# Fitting a minibinder to a host attachment protein

A surface that mixes nonpolar and charged groups poses a double problem: a binder must shield the greasy parts from water while offering partners to any polar groups it covers. The site here, on a host attachment protein from Gammaproteobacteria, was such a surface, formed by a helix and the neighboring strand and loops.

Target sequence, possibly one domain of the protein: MTIWVVAADAARARIFSADTPQGGLREVTDLVHPESRAHARDAASDEPGTTFDRMGQGQHSMGKKVEPKDEEALRFAKELATMLDSARTAGQYDRLYVVASPRFLGVLRDALGESTRKLVAADIDKNLVAHKVEEIRAHLPARL

Starting minibinder, 80 residues long: GSERLRRRFRELSKNFDGKQRRAFFRMLLRAQRELREARENGASEEEIERIKRRYRQFFIIIFGIPPEKAEELVALADSQ

A model of the two together, with the target as the first chain:
């Protein structure tokens, strides 16, 4: 059994492997989406009003009004999902843990193939991508 | 072009099982398609290099391709 752990946000994903269910994590790779980083400072505000102002004022059937940061986050989630789906098909892991903010986690799960989603053993609703590997491990179940 | 790419595919996938070989082939085709479409849409060389870097990482991470071979592979994928 091969276990992978993905810690991600809209700009970065770190992928780890665990050789045993109780063991530590070994970093496999670090994926960066520079375009999301260019917009990260502008994403400090997550005010709901920005999302509903135009929709609530009579624009119910409108074209996509996606902020550049949201477009890049979706693009990164699709890239990450493509990688995770391909790695599953290639037999690189049998079980997956995903650690990400609620917003990015939802986007990523929607982009994953159904077979890959079935291998997700747990989601951890925290953005820990910049944390030390030991801290990320501590937020996961003691037995993976 | 195409002959060199096929030769590299066979060489690099020699010890893959059937699932790995099929996933590798599909990833290679995806890289070719994405690079071709980007160039057809007028993508800058910076955009092309970004796509190449992404697929290079995928080949290394998923299939264990040595970095220099992954670089050659994406270059061949770009040459049609």
């Amino acid at each position: 059994m091969t276990i992978w752990v993905v810690a991600a946000d809209a700009a970065r994903a770190r992928i780890f492997s665990a050789d045993t269910p109780q063991g530590g994590l070994r970093e496999v790779t670090d994926l960066v989406h520079p375009e999301s980083r260019a917009h990260a400072r502008d994403a400090a505000s997550d005010e709901p009003g920005t999302t509903f102002d135009r929709m609530g004022q009579g624009q119910h059937s409108m074209g996509k009004k996606v902020e550049p940061k949201d477009e890049e986050a979706l693009r990164f989630a699709k890239e990450l999902a493509t990688m995770l789906d391909s790695a599953r098909t290639a037999g690189q892991y049998d079980r997956l843990y995903v650690v990400a903010s609620p917003r990015f986690l939802g986007v990523l799960r929607d982009a994953l193939g159904e077979s890959t989603r079935k291998l997700v053993a747990a989601d951890i609703d925290k953005n820990l991508v910049a944390h030390k590997v030991e801290e990320i491990r501590a937020h996961l179940p003691a037995r993976l | 072009g195409s002959e060199r790419l096929r030769r590299r595919f066979r060489e690099l996938s020699k010890n893959f099982d059937g699932k790995q070989r099929r996933a590798f082939f599909r990833m290679l085709l995806r890289a070719q398609r994405e690079l071709r479409e980007a160039r057809e849409n007028g993508a800058s060389e910076e955009e092309i290099e970004r796509i190449k870097r992404r697929y290079r990482q995928f080949f290394i991470i998923i299939f264990g391709i040595p970095p220099e071979k992954a670089e050659e592979l994406v270059a061949l994928a770009d040459s049609q």

Initially, binder helices 2 and 3 lay against the target helix that carries E79, M83 and A90, and helix 3 also reached target T29 and E35. Each step changed the binder and was compared with the reference, the best design up to that point. All structures and binding effects were computed rather than measured, so they may be mistaken.

## Step 1: I62L

Binder I62, on helix 3, nestled against target M83, S86 and A87, and its backbone hydrogen-bonded to target Q92. The leucine variant was predicted to bind far more weakly and was dropped. It could not be placed reliably on the target. Since the two side chains are isomers, the position of the branch probably mattered.

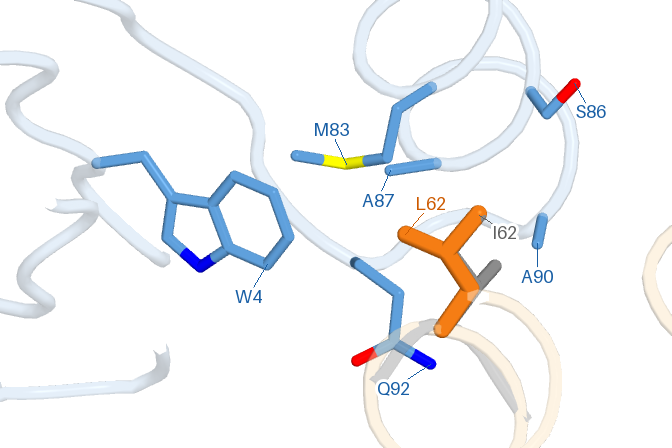
I62L laid onto the earlier pose, with the old side chain gray, the new one orange, and target residues including M83, S86, A87 and Q92 blue. Throughout, dashed lines are the polar contacts of just the one model drawn; the text goes by what most predictions agree on, which may be fewer bonds.

## Step 2: F58Q

Glutamine replaced binder F58, a helix 3 residue resting on target M83. Predicted affinity decreased sharply, and the reference stayed. No dependable binding geometry emerged. A polar amide was likely a poor substitute for an aromatic ring against methionine.

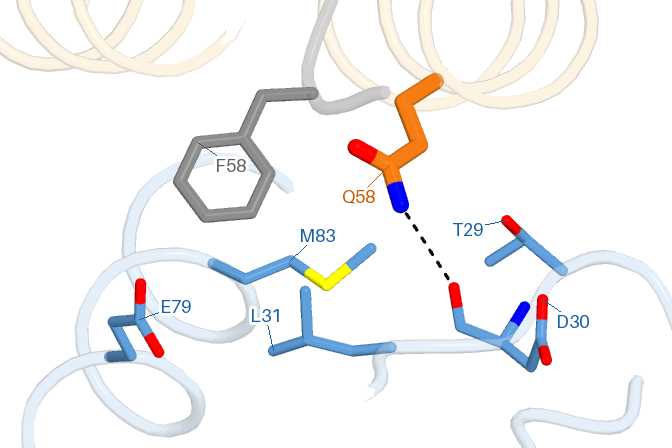
F58Q beside target T29, L31, E79 and M83.

## Step 3: S44P

Binder S44 sat in a loop, without lasting target contact. With proline there, predicted affinity was essentially unchanged, so serine stayed. Proline did not engage the target either, and the loop apparently tolerated its rigidity.

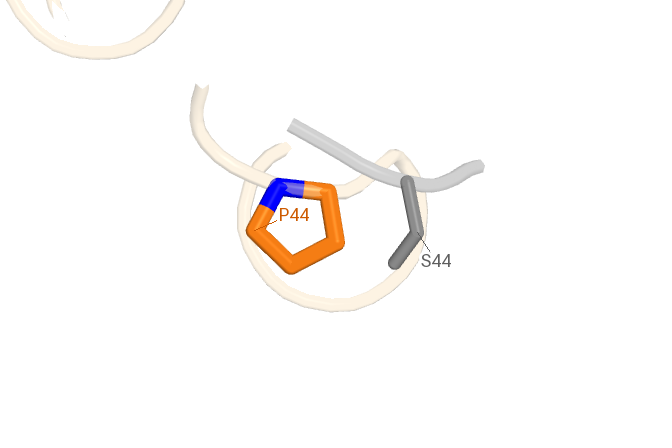
S44P, with no target residue near enough to draw.

## Step 4: K19G

On helix 2, binder K19 only grazed target T89. Changing it to glycine was computed to be unfavorable, and lysine was retained. The variant's placement was uncertain. Glycine may have both removed a small contact and loosened the helix.

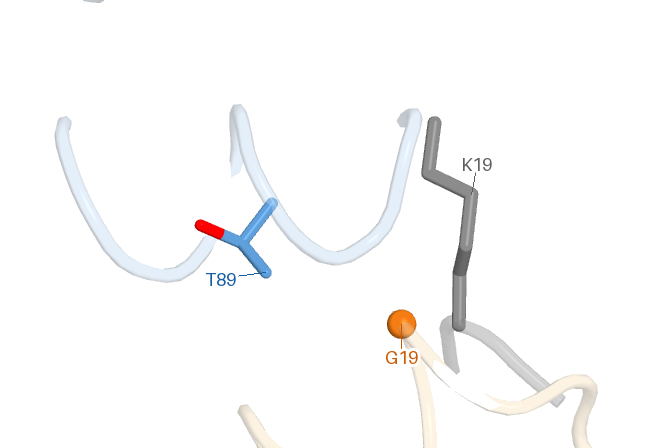
K19G near target T89.

## Step 5: K19R+V74A

The same lysine beside target T89 became arginine, while binder V74, on helix 4 and off the interface, became alanine. The pair was predicted to bind more tightly and became the reference. Binder R19 lay across target T89, A90 and G91, where the target helix ends, whereas binder A74 made no stable contact. Arginine's broad guanidinium group is a plausible explanation, although neither change was made alone.

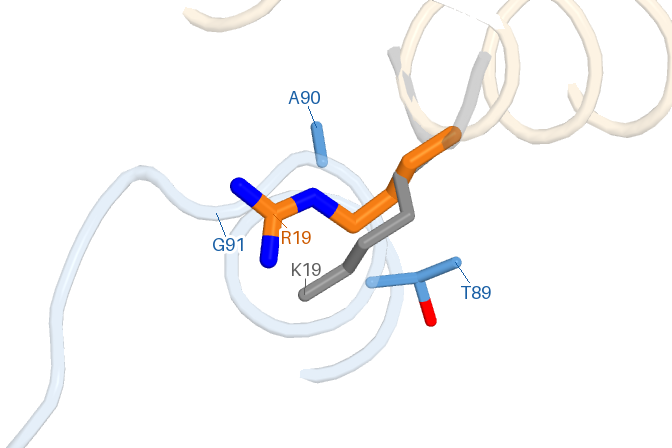
K19R with target T89, A90 and G91.

## Step 6: Q20E

Binder Q20, on helix 2, brushed target A90. Glutamate in its place was computed to be strongly unfavorable and was rejected. The complex had no well-defined arrangement. Because glutamate is shaped much like glutamine, charge was the likely cause: the exposed carbonyls at a helix's C-terminal end make poor neighbors for an anion.

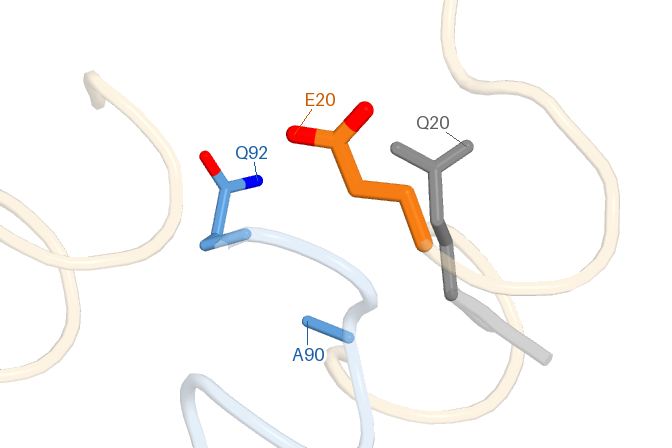
Q20E near target A90 and Q92.

## Step 7: Q20I+R26A

Binder Q20 and R26, both on helix 2, made glancing contact with target A90 and T89, respectively. With isoleucine and alanine in their places, predicted affinity decreased, and neither was kept. No trustworthy pose was available to explain why. Position 20 may prefer a neutral polar group, but the two effects could not be separated.

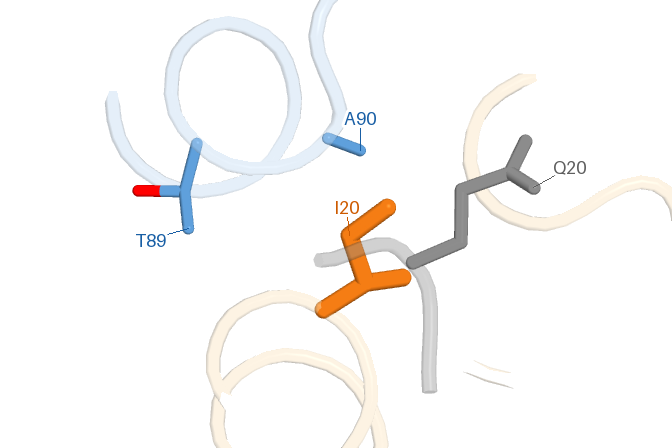
Q20I near target T89 and A90.

## Step 8: R30P+R53G

Binder R30, on helix 2, leaned on target T82, while binder R53, on helix 3, had no regular partner on the target. The proline and glycine variant was predicted to bind more weakly and was discarded. Binder P30 still met target T82, and binder F58 gained contact with target L31, so the contacts did not explain the loss. Both new residues tend to destabilize helices, which may have been the cost.

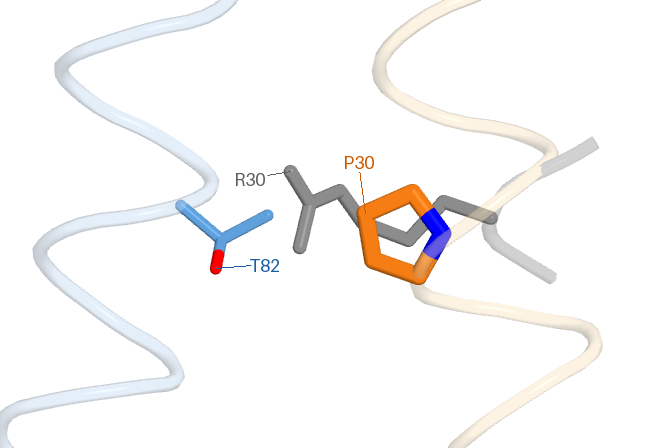
R30P beside target T82.

## Step 9: F63V

Binder F63, on helix 3, covered target A90. Valine brought a large decrease in predicted affinity, so phenylalanine remained. The variant found no convincing position on the target. Alanine offers little surface, and reaching it may require a large side chain.

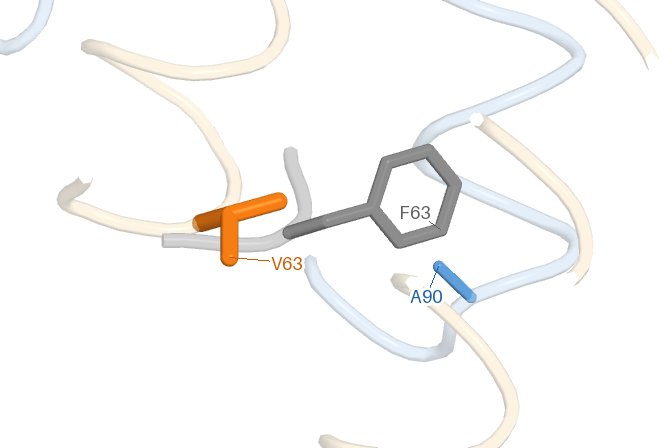
F63V beside target A90.

## Step 10: R50Y

Binder R50, on helix 3, lay against target E35 and formed a salt bridge with it. Tyrosine increased predicted affinity and was carried forward. Binder Y50 pressed against target P34 and E79 and hydrogen-bonded to the latter, while binder R19 lost its packing with target T89. A ring against proline, anchored by its hydroxyl, was probably worth more than the original ion pair.

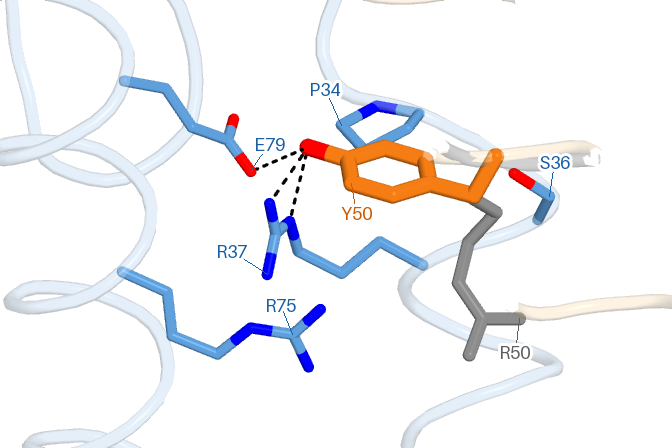
R50Y, with the old binder laid onto the new pose, near target P34, R37, R75 and E79.

## Step 11: R19G

In this reference, binder R19 hydrogen-bonded to the backbone of target R88 and T89. The glycine variant was predicted to bind more weakly, and arginine stayed. Binder G19 merely skimmed target T89 and A90, binder Q20 settled onto target A90, and binder E34 came near the like-charged target E79. As in step 4, the result suggested that a long, basic side chain suited the end of the target helix.

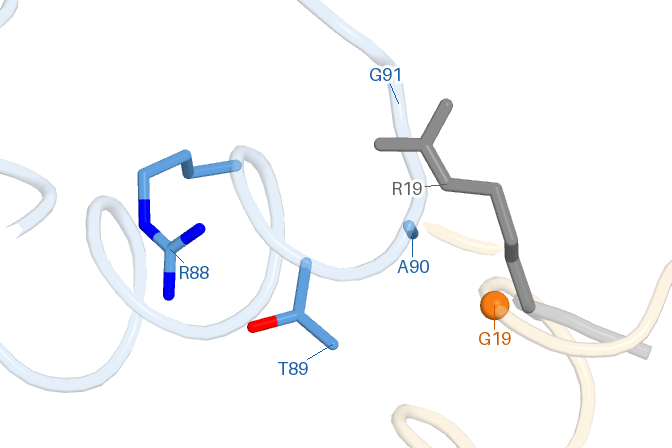
R19G with target R88, T89, A90 and G91.

## Step 12: M27L

Binder M27, on helix 2, lightly touched target T82 and S86. Leucine was computed to be favorable and joined the reference. Its own contacts were just as light, but binder E47 gained a salt bridge to target R37, and binder F58 reached target T82. The less flexible leucine may have acted indirectly, adjusting how the helices sat.

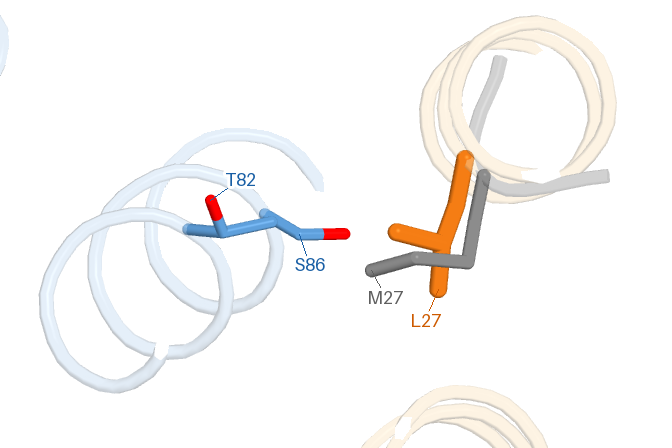
M27L near target T82 and S86.

## Step 13: Y50H

Histidine replaced binder Y50, which rested against target E79 and hydrogen-bonded to it. Predicted affinity decreased, leaving tyrosine in place. Binder H50 made only marginal contact with target H33, E35 and E79, and the bridge from binder E47 to target R37 disappeared. Histidine was probably too short to reproduce tyrosine's hydrogen bond.

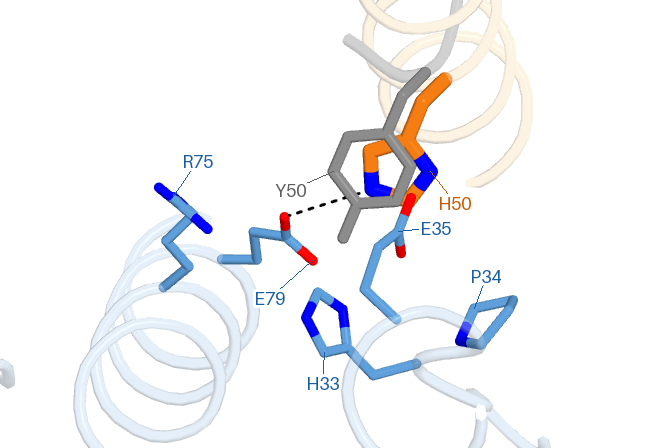
Y50H among target H33, P34, E35 and E79.

## Step 14: E46D

Binder E46, on helix 3, had no persistent target contact. The aspartate variant was predicted to bind about equally well and was not adopted. The shorter acid likewise found no partner, consistent with a peripheral position.

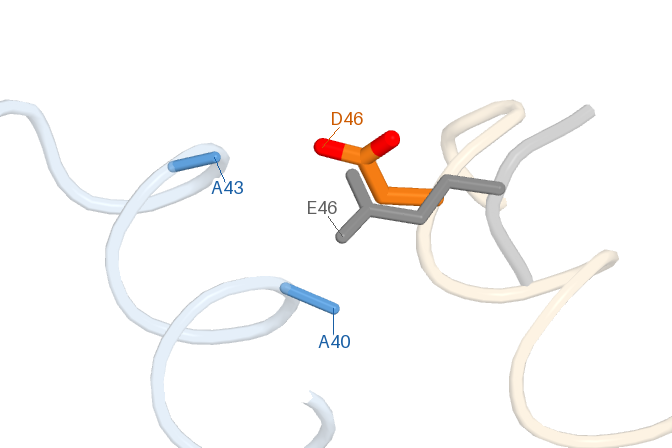
E46D with target A40 and A43.

## Step 15: R26D+I61V+A75D

Binder R26 grazed target T89, binder I61 on helix 3 sat against target T29, and binder A75 on helix 4 was off the interface. Together, the three changes increased predicted affinity, and all were kept. Binder V61 contacted both target T29 and M83, while neither aspartate engaged the target steadily. Binder R54 and F58 gained packing with target L31, and binder Q57 hydrogen-bonded to target T29. The smaller valine may have let helix 3 approach the strand, but its contribution was not isolated.

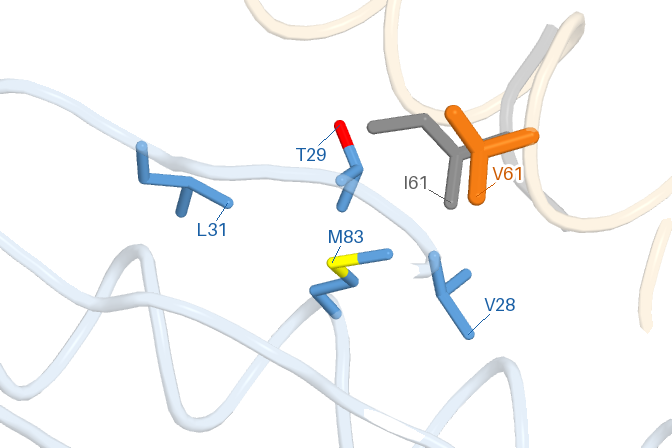
I61V with target V28, T29, L31 and M83.

## Step 16: R19L+A23T+F58V

Binder R19 covered target T89, A90 and G91, and binder A23, one helical turn away, fitted against target T89 and A90. Binder F58 spanned target L31, T82 and M83. The triple variant was predicted to bind far more weakly and was set aside. Its binding mode was unresolved. Loss of the guanidinium, crowding by threonine or a gap left by the ring could each have contributed.

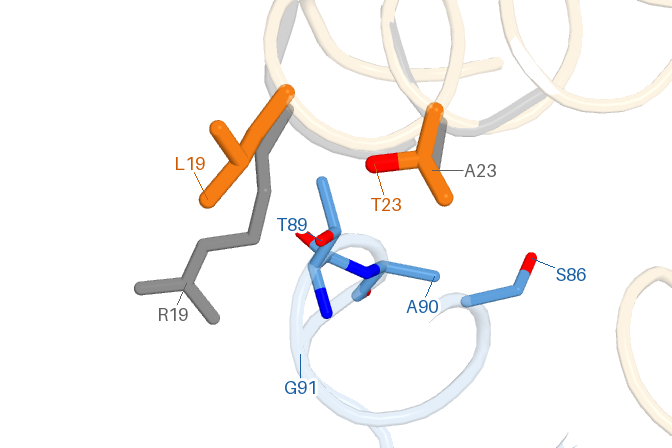
A23T and R19L laid onto the earlier pose, near target S86, T89, A90 and G91.

## The final design and its lessons

The best design came from step 15 and carried K19R+R26D+M27L+R50Y+I61V+V74A+A75D. It was predicted to bind far more tightly than the starting minibinder, with a confidently modelled interface.

Final sequence: GSERLRRRFRELSKNFDGRQRRAFFDLLLRAQRELREARENGASEEEIEYIKRRYRQFFIVIFGIPPEKAEELADLADSQ

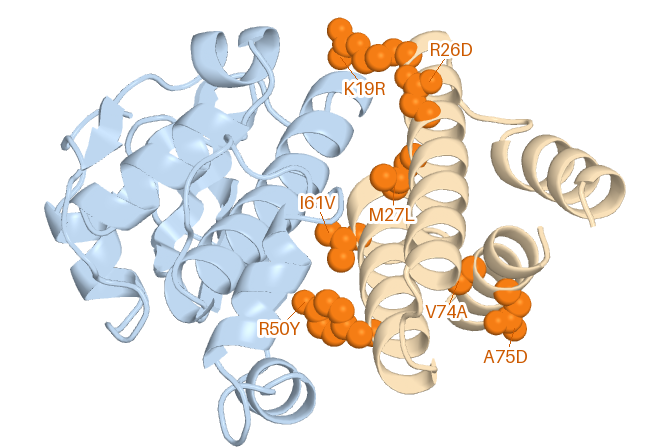
The whole final complex, with the target pale blue, the binder pale orange, and side chains that differ from the start as orange spheres.

The predictions favored a closely fitted nonpolar center on binder helix 3: an aromatic ring at 58 over target L31, T82 and M83, isoleucine at 62 against target M83, S86 and A87, and a large ring at 63 over target A90. Beside them, binder V61 and Q57 met the target strand, although their individual value remained untested.

At one edge, the predictions favored tyrosine at binder position 50, hydrogen-bonded to target E79, which also formed a salt bridge with binder R54. At the other, they favored a long, basic residue at 19 and neutral glutamine at 20. Further along helix 2, the small binder A23 fitted against target T89 and A90, leucine was preferred to methionine at 27, and binder R30 rested on target T82.

By the same computations, a designer should avoid shrinking the central rings, moving the branch at 62, shortening the side chain at 50 or placing an acid at 20. Glycine and proline within the binding helices also deserve caution, since every variant that introduced them there was predicted to bind more weakly.